A surface that mixes oily and charged side chains sets a binder two tasks at once. It must cover the nonpolar groups snugly, and it must avoid shutting a charge away from water without offering it a partner. Here that surface belongs to a DHHA1 domain-containing protein from Thermoplasmatales, possibly just one domain of it, and the binder is a helical miniprotein of 71 residues. Every structure and binding effect below is computed rather than measured.

Target: MLSSIIDGNGKMGKNSVPVAYFLGFENLKQEMETNWKLFKTKIIDYTYRSLGEMFSTPHISYFYAPESEMAGAISGILMLYLADQTKPVIGFSVGKDETKVSSRGTRKLVSRGLNLSLVMRDASAAVGGSGGGHDIAAGAVIPKGKEIQFLETAEKIIETQIGKVQAKAR

Starting binder: SRNEEEAEAIIEVLEDYEENADDEDKDKIDSLIFEVREHEDNLRLAVAIVFAIAEFFGYKELIEIIKEALQ

The two are predicted to dock like this:
Amino acid sequence: MLSSIIDGNGKMGKNSVPVAYFLGFENLKQEMETNWKLFKTKIIDYTYRSLGEMFSTPHISYFYAPESEMAGAISGILMLYLADQTKPVIGFSVGKDETKVSSRGTRKLVSRGLNLSLVMRDASAAVGGSGGGHDIAAGAVIPKGKEIQFLETAEKIIETQIGKVQAKAR
Amino acid sequence: SRNEEEAEAIIEVLEDYEENADDEDKDKIDSLIFEVREHEDNLRLAVAIVFAIAEFFGYKELIEIIKEALQ
């Protein structure tokens, strides 16, 4: 299906596109350009703000996301580009009654034993929440105000998974 | 639904691109796939976030490929 769609859009050109499909696509293209330009400045600002306000434990880099819709995106940029890549990134989006948790790692961390699905599942369960996902990227929902307790459990699990962080001479 | 079909089409493009990427690029492309799946209910938001991240990672060619796949 994907090859057929891509070939039809990429190879057949504009002349083979039905008028109704072309008009629908053109509107979507304009909206995509407008929406991503609006979010680009927000994501850049929030990422730099999160980097400057990021906290660290021996095995976790964490931050509080300004908006829940962007927590995953910010976590991913921080994990892969700007943060200490020896440990996963966890982002908290504190809501009215619940906190949404995003977590991101790398294939390198997973190869060392990281499994964020298990971290999110078990650390959230410890505080009355729920969570899961994939080994490299996972999420959870926890009661508001339980972020530090969540981190304490997550820290223990990640230490077991990837081993102790080596102390640096300073 | 139409959003689910378009989301899966974008994911398939990203997965095809990822297949031949090195591990660093695979991590970045996985990040894009996760955003599409996280915002599957709101494809316009998902695409906006994906494009912003892809530009930050320097994947302007991938942005154009996704735009063409949606044509």

Each round makes one mutation in the template, the best binder so far, and is compared with it.

Q: What happens with F57L, in the binder's third helix?

A: It is predicted to destabilize the complex. F57 lies against the target's L80 and Y81, and leucine keeps the hydrophobic character but gives up the flat ring. The mutant cannot be placed reliably on the target, so the cause stays uncertain. The template keeps F57.

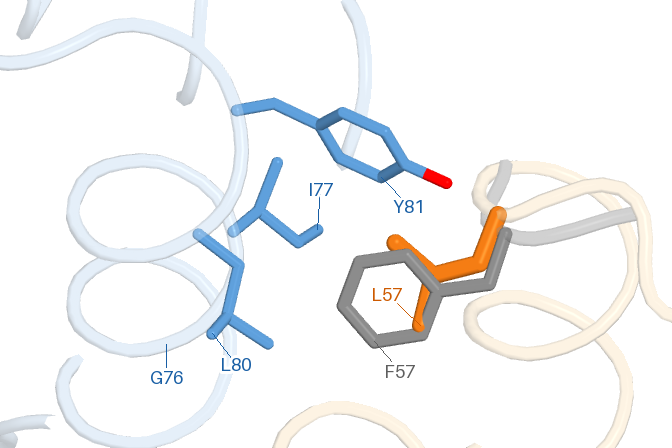
F57L beside target G76, I77, L80 and Y81, with the old side chain gray, the new one orange and the target's residues blue. Only one of the repeated predictions is pictured each time, with dashes for its possible hydrogen bonds; the discussion ignores those that don't recur across predictions.

Q: How does K28F, in the second helix, fare?

A: The prediction is that it is damaging, and K28 stays. The lysine rests against target Y81. A phenylalanine might seem a natural neighbor for tyrosine, but it sacrifices both charge and flexibility. With no trustworthy model of the mutant complex, we cannot tell which matters.

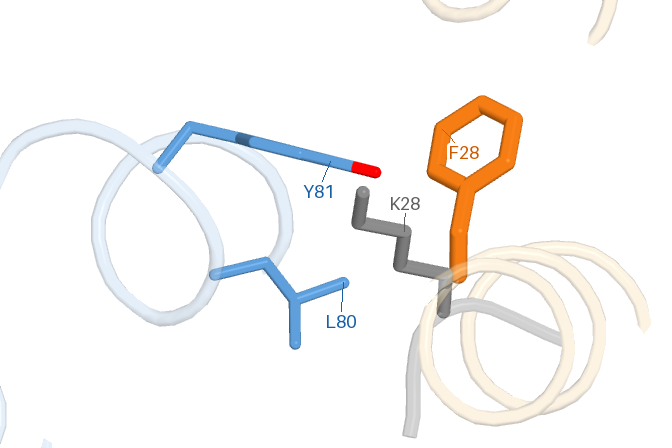
K28F with target L80 and Y81.

Q: What does F56I do in the third helix?

A: It is predicted to be tolerated, with no clear gain, so the template is unchanged. The phenylalanine touches target I77 and Y81, whereas isoleucine meets K40 and I44. One patch of nonpolar contact seems to substitute for another.

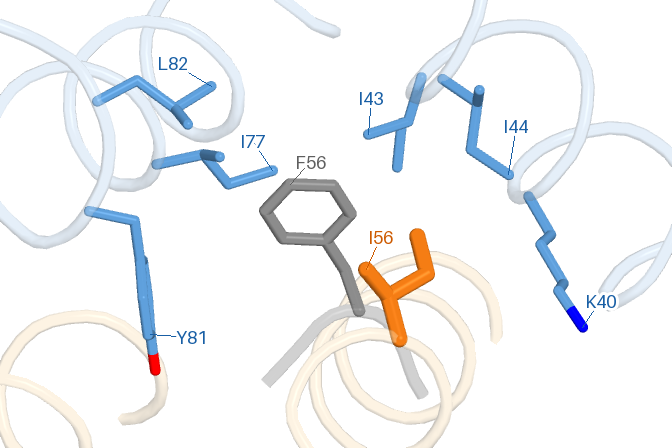
F56I among target K40, I43, I44, I77, Y81 and L82.

Q: And A48N, earlier in the same helix?

A: This mutation is predicted to stabilize the complex and enters the template. Alanine reaches only target F39, while asparagine also meets N35 and W36. Elsewhere, binder F56 picks up target I44. The longer side chain probably fills spare room, its amide suiting a partly polar spot, although no specific hydrogen bond appears.

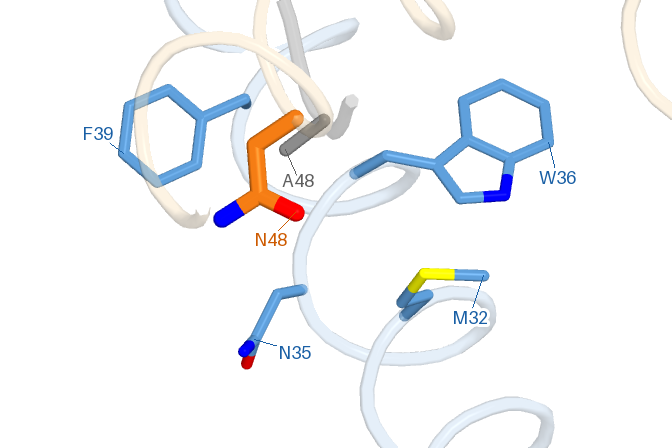
A48N with target M32, N35, W36 and F39.

Q: What about A52L, one turn along?

A: It is predicted to be damaging and is dropped. A52 sits against target F39 and K40. Leucine may be too bulky for that space, but this is only an inference, since the mutant's placement is uncertain.

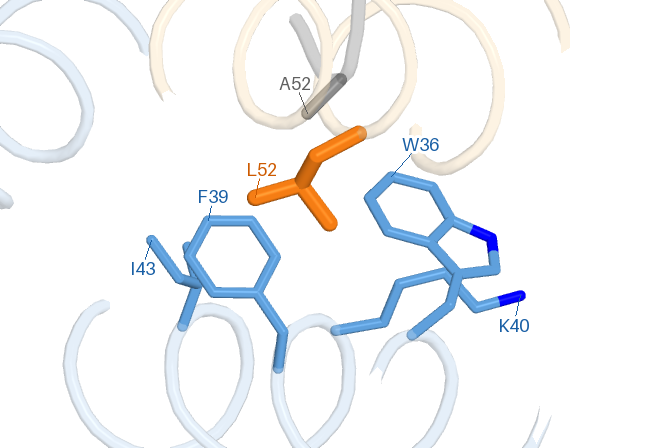
A52L near target W36, F39, K40 and I43.

Q: What comes of I53L, next door?

A: It is predicted to stabilize the complex greatly, and it is carried forward. Isoleucine contacts target A73, and leucine keeps that contact while adding I77. The two side chains are isomers, so shape is the likely difference. Leucine branches farther from the backbone, which may help it reach across this nonpolar patch, and it also tends to suit helices better.

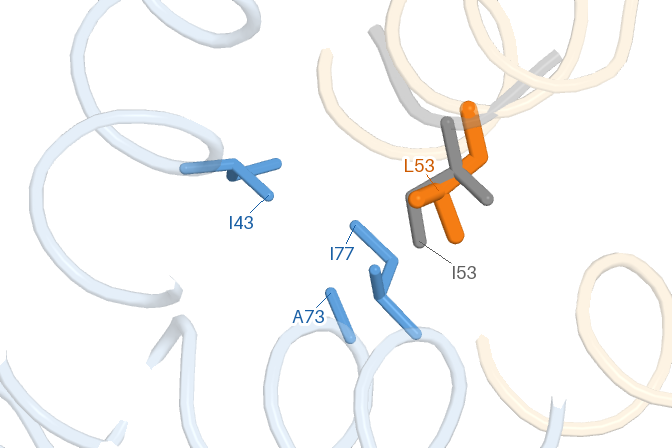
I53L with target I43, A73 and I77.

Q: How does S31V, in the second helix, compare?

A: The prediction is essentially neutral, and serine stays. S31 only grazes target G76 and L80, while valine settles against G76. Glycine leaves room for a neighbor, but this small extra contact apparently adds little.

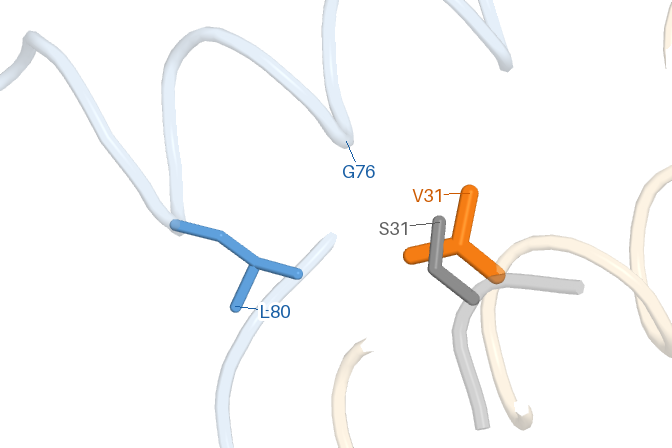
S31V beside target G76 and L80.

Q: What does A52E do in the third helix?

A: It is predicted to destabilize the complex severely, so alanine remains. Glutamate touches target K40 and I43 in place of F39 and K40, and the binder shifts. Binder R44 loses its salt bridge to target E31, while binder V47 and N48 leave target M32 and W36. Even with a lysine nearby, the acid makes no salt bridge. Together with A52L, this suggests a position with little room.

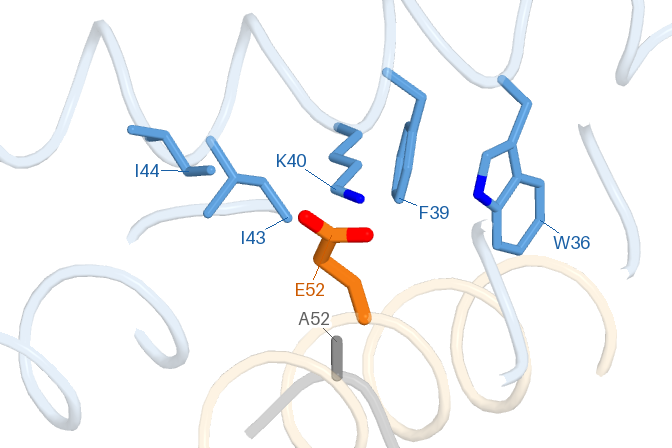
A52E among target W36, F39, K40, I43 and I44.

Q: What is the effect of F57W?

A: It is predicted to be very damaging and is not kept. F57 now touches just target Y81. Tryptophan adds I77 and L78, but the binder moves. Binder D27 gains a backbone hydrogen bond to target Y81 and binder E35 meets I77, yet binder K26 loses target R107, and D27 and K28 both lose L80. The larger ring seems to win local contact at the expense of the overall fit.

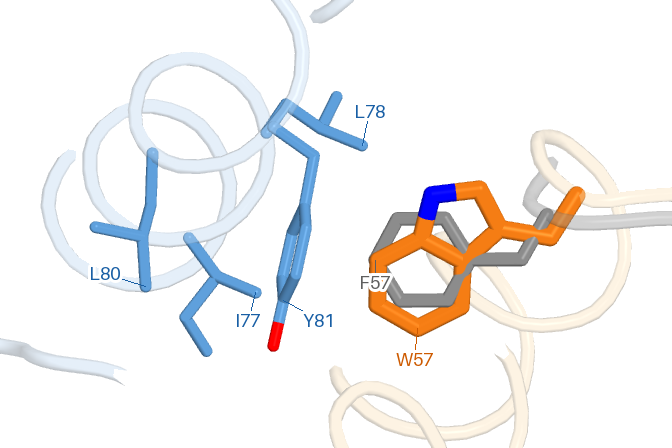
F57W with target I77, L78, L80 and Y81.

Q: How does E38V, in the second helix, turn out?

A: A large destabilization is predicted, and the template retains E38. The glutamate forms a salt bridge with R104, on a target strand, whereas the short, uncharged valine merely brushes H134. The binder shifts, and its E35 loses target G72 and A73, including a backbone hydrogen bond. The salt bridge probably helps hold this helix in position.

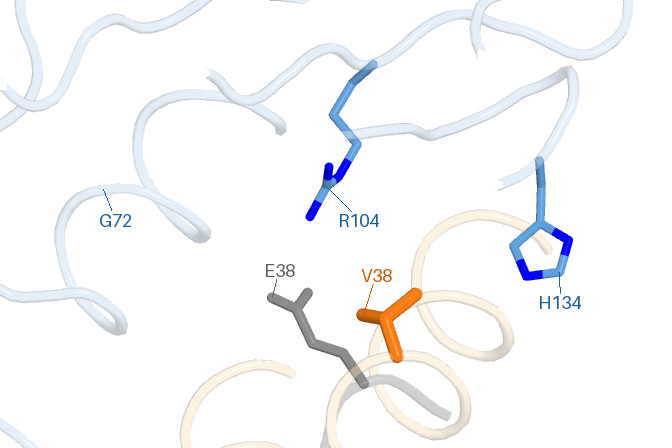
E38V near target G72, R104 and H134.

Q: And D30E, in the same helix?

A: The mutation is predicted to be strongly damaging, so D30 stays. The aspartate pairs with target R107. Glutamate has the same charge and one more methylene, which suggests that reach matters, but no dependable bound structure emerges to confirm it.

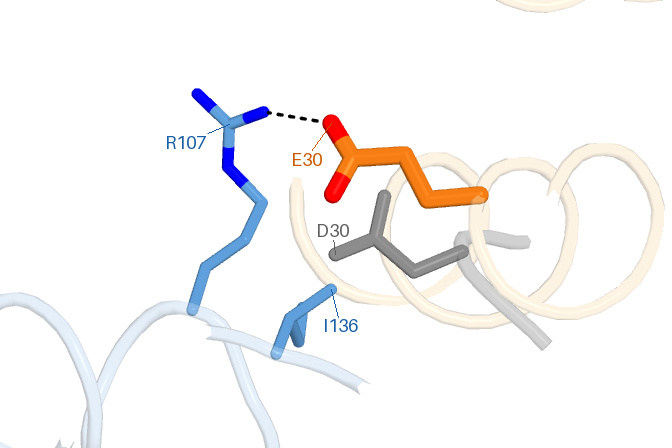
D30E with target R107 and I136.

Q: What happens with F34A, one turn farther on?

A: It is predicted to be advantageous and joins the template. The ring lies against target H134, I136 and A137, while alanine touches R104. Binder neighbors move in: D30 meets I136, R37 meets H134, and E38 hydrogen-bonds to S102, although D27 loses some contact with R107. The ring may have been keeping these neighbors from a closer fit.

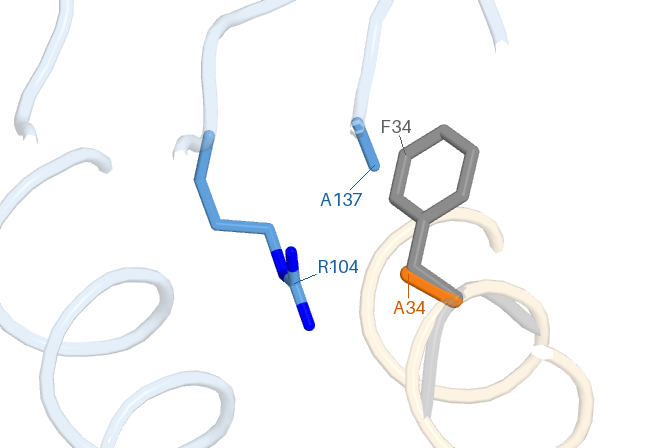
F34A with target R104 and A137, the old binder laid onto the new pose.

Q: What does F57L do in the current template?

A: Here it is predicted to be tolerated, though it is not adopted. Leucine touches target Y81 just as phenylalanine does. Binder D27 regains contact with R107, while binder K28 loses a hydrogen bond to Y81 and F56 loses contact with it. The contrast with the first round suggests that the cost depends on the surrounding sequence, though the contacts do not show how.

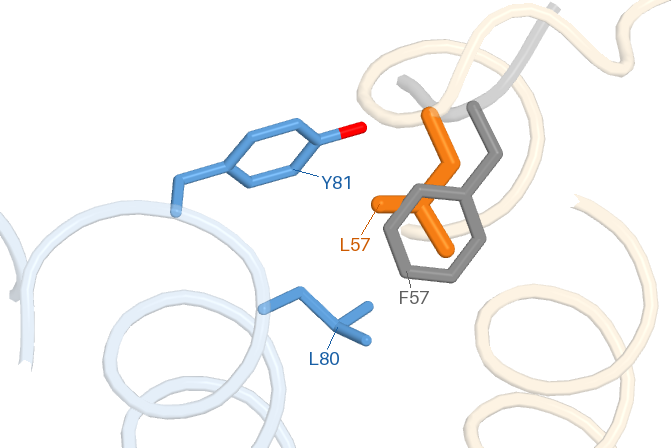
F57L beside target L80 and Y81.

Q: How about Q71E, at the binder's C-terminus?

A: Predicted stability hardly changes, and glutamine stays. Q71 has no consistent partner in this template, and glutamate only skims target K29. Binder D27 again recovers contact with R107. A charge on a loose, wet chain end probably contributes little.

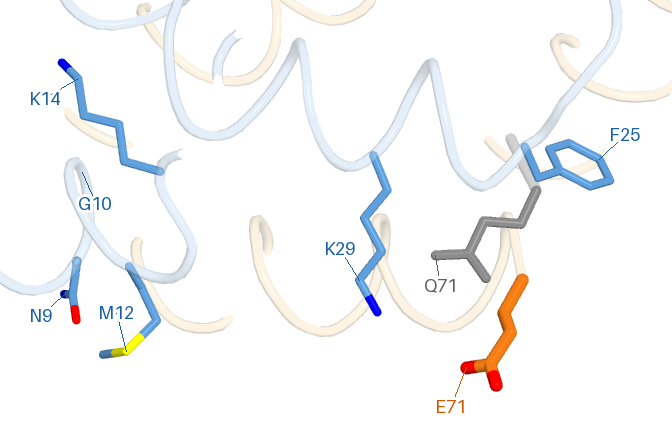
Q71E with target N9, G10, M12, K14, F25 and K29.

Q: What does K67M do in the fourth helix?

A: It is predicted to stabilize the complex and is kept. Lysine's salt bridge with target E33 gives way to methionine's contacts with K29 and W36. Binder E55 gains a salt bridge to target K37 and trades its packing against W36 for a hydrogen bond, while N48 loses W36. Binder E64 pairs with target K29. A flexible nonpolar side chain plausibly suits the tryptophan and the lysine's carbon stem, and the new charge pairs may offset the lost one.

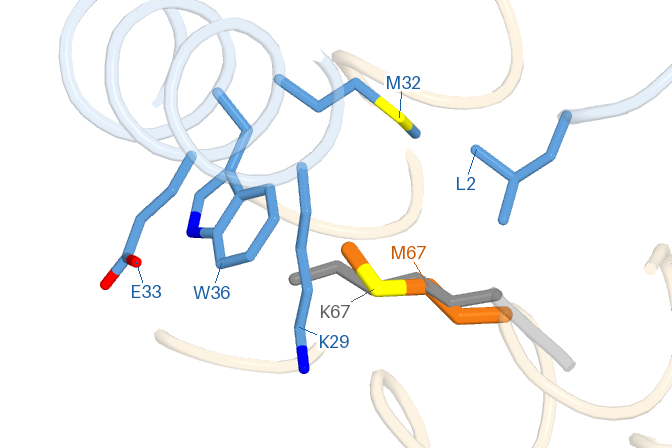
K67M among target L2, K29, M32, E33 and W36.

The best design overall is F34A/A48N/I53L/K67M. It is predicted to form a much more stable complex than the starting binder, with a confidently modelled interface.

Final binder: SRNEEEAEAIIEVLEDYEENADDEDKDKIDSLIAEVREHEDNLRLAVNIVFALAEFFGYKELIEIIMEALQ

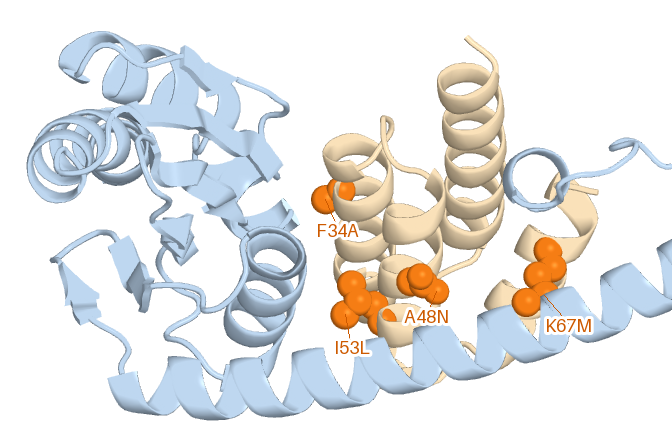
The whole final complex, with the target pale blue, the binder pale orange and the side chains that differ from the start as orange spheres.

So what does this target want? The predictions favor acids on the binder's second helix facing the target's arginines: a short aspartate at 30 for R107 and a glutamate at 38 for R104, supported by D27 and E35. Between them, position 34 does better with alanine than with a ring, and lysine is preferred to phenylalanine at 28.

On the third helix, they favor closely fitted side chains: leucine at 53 for target A73 and I77, asparagine at 48 for N35 and F39, and alanine at 52 against F39 and K40. Position 56 accepts either hydrophobic residue tried, and phenylalanine is the safest choice at 57, beside target Y81. On the fourth helix, methionine at 67 suits target K29 and W36.

The changes to avoid, by these predictions, are enlarging position 52, putting tryptophan at 57, lengthening the acid at 30 and removing the one at 38.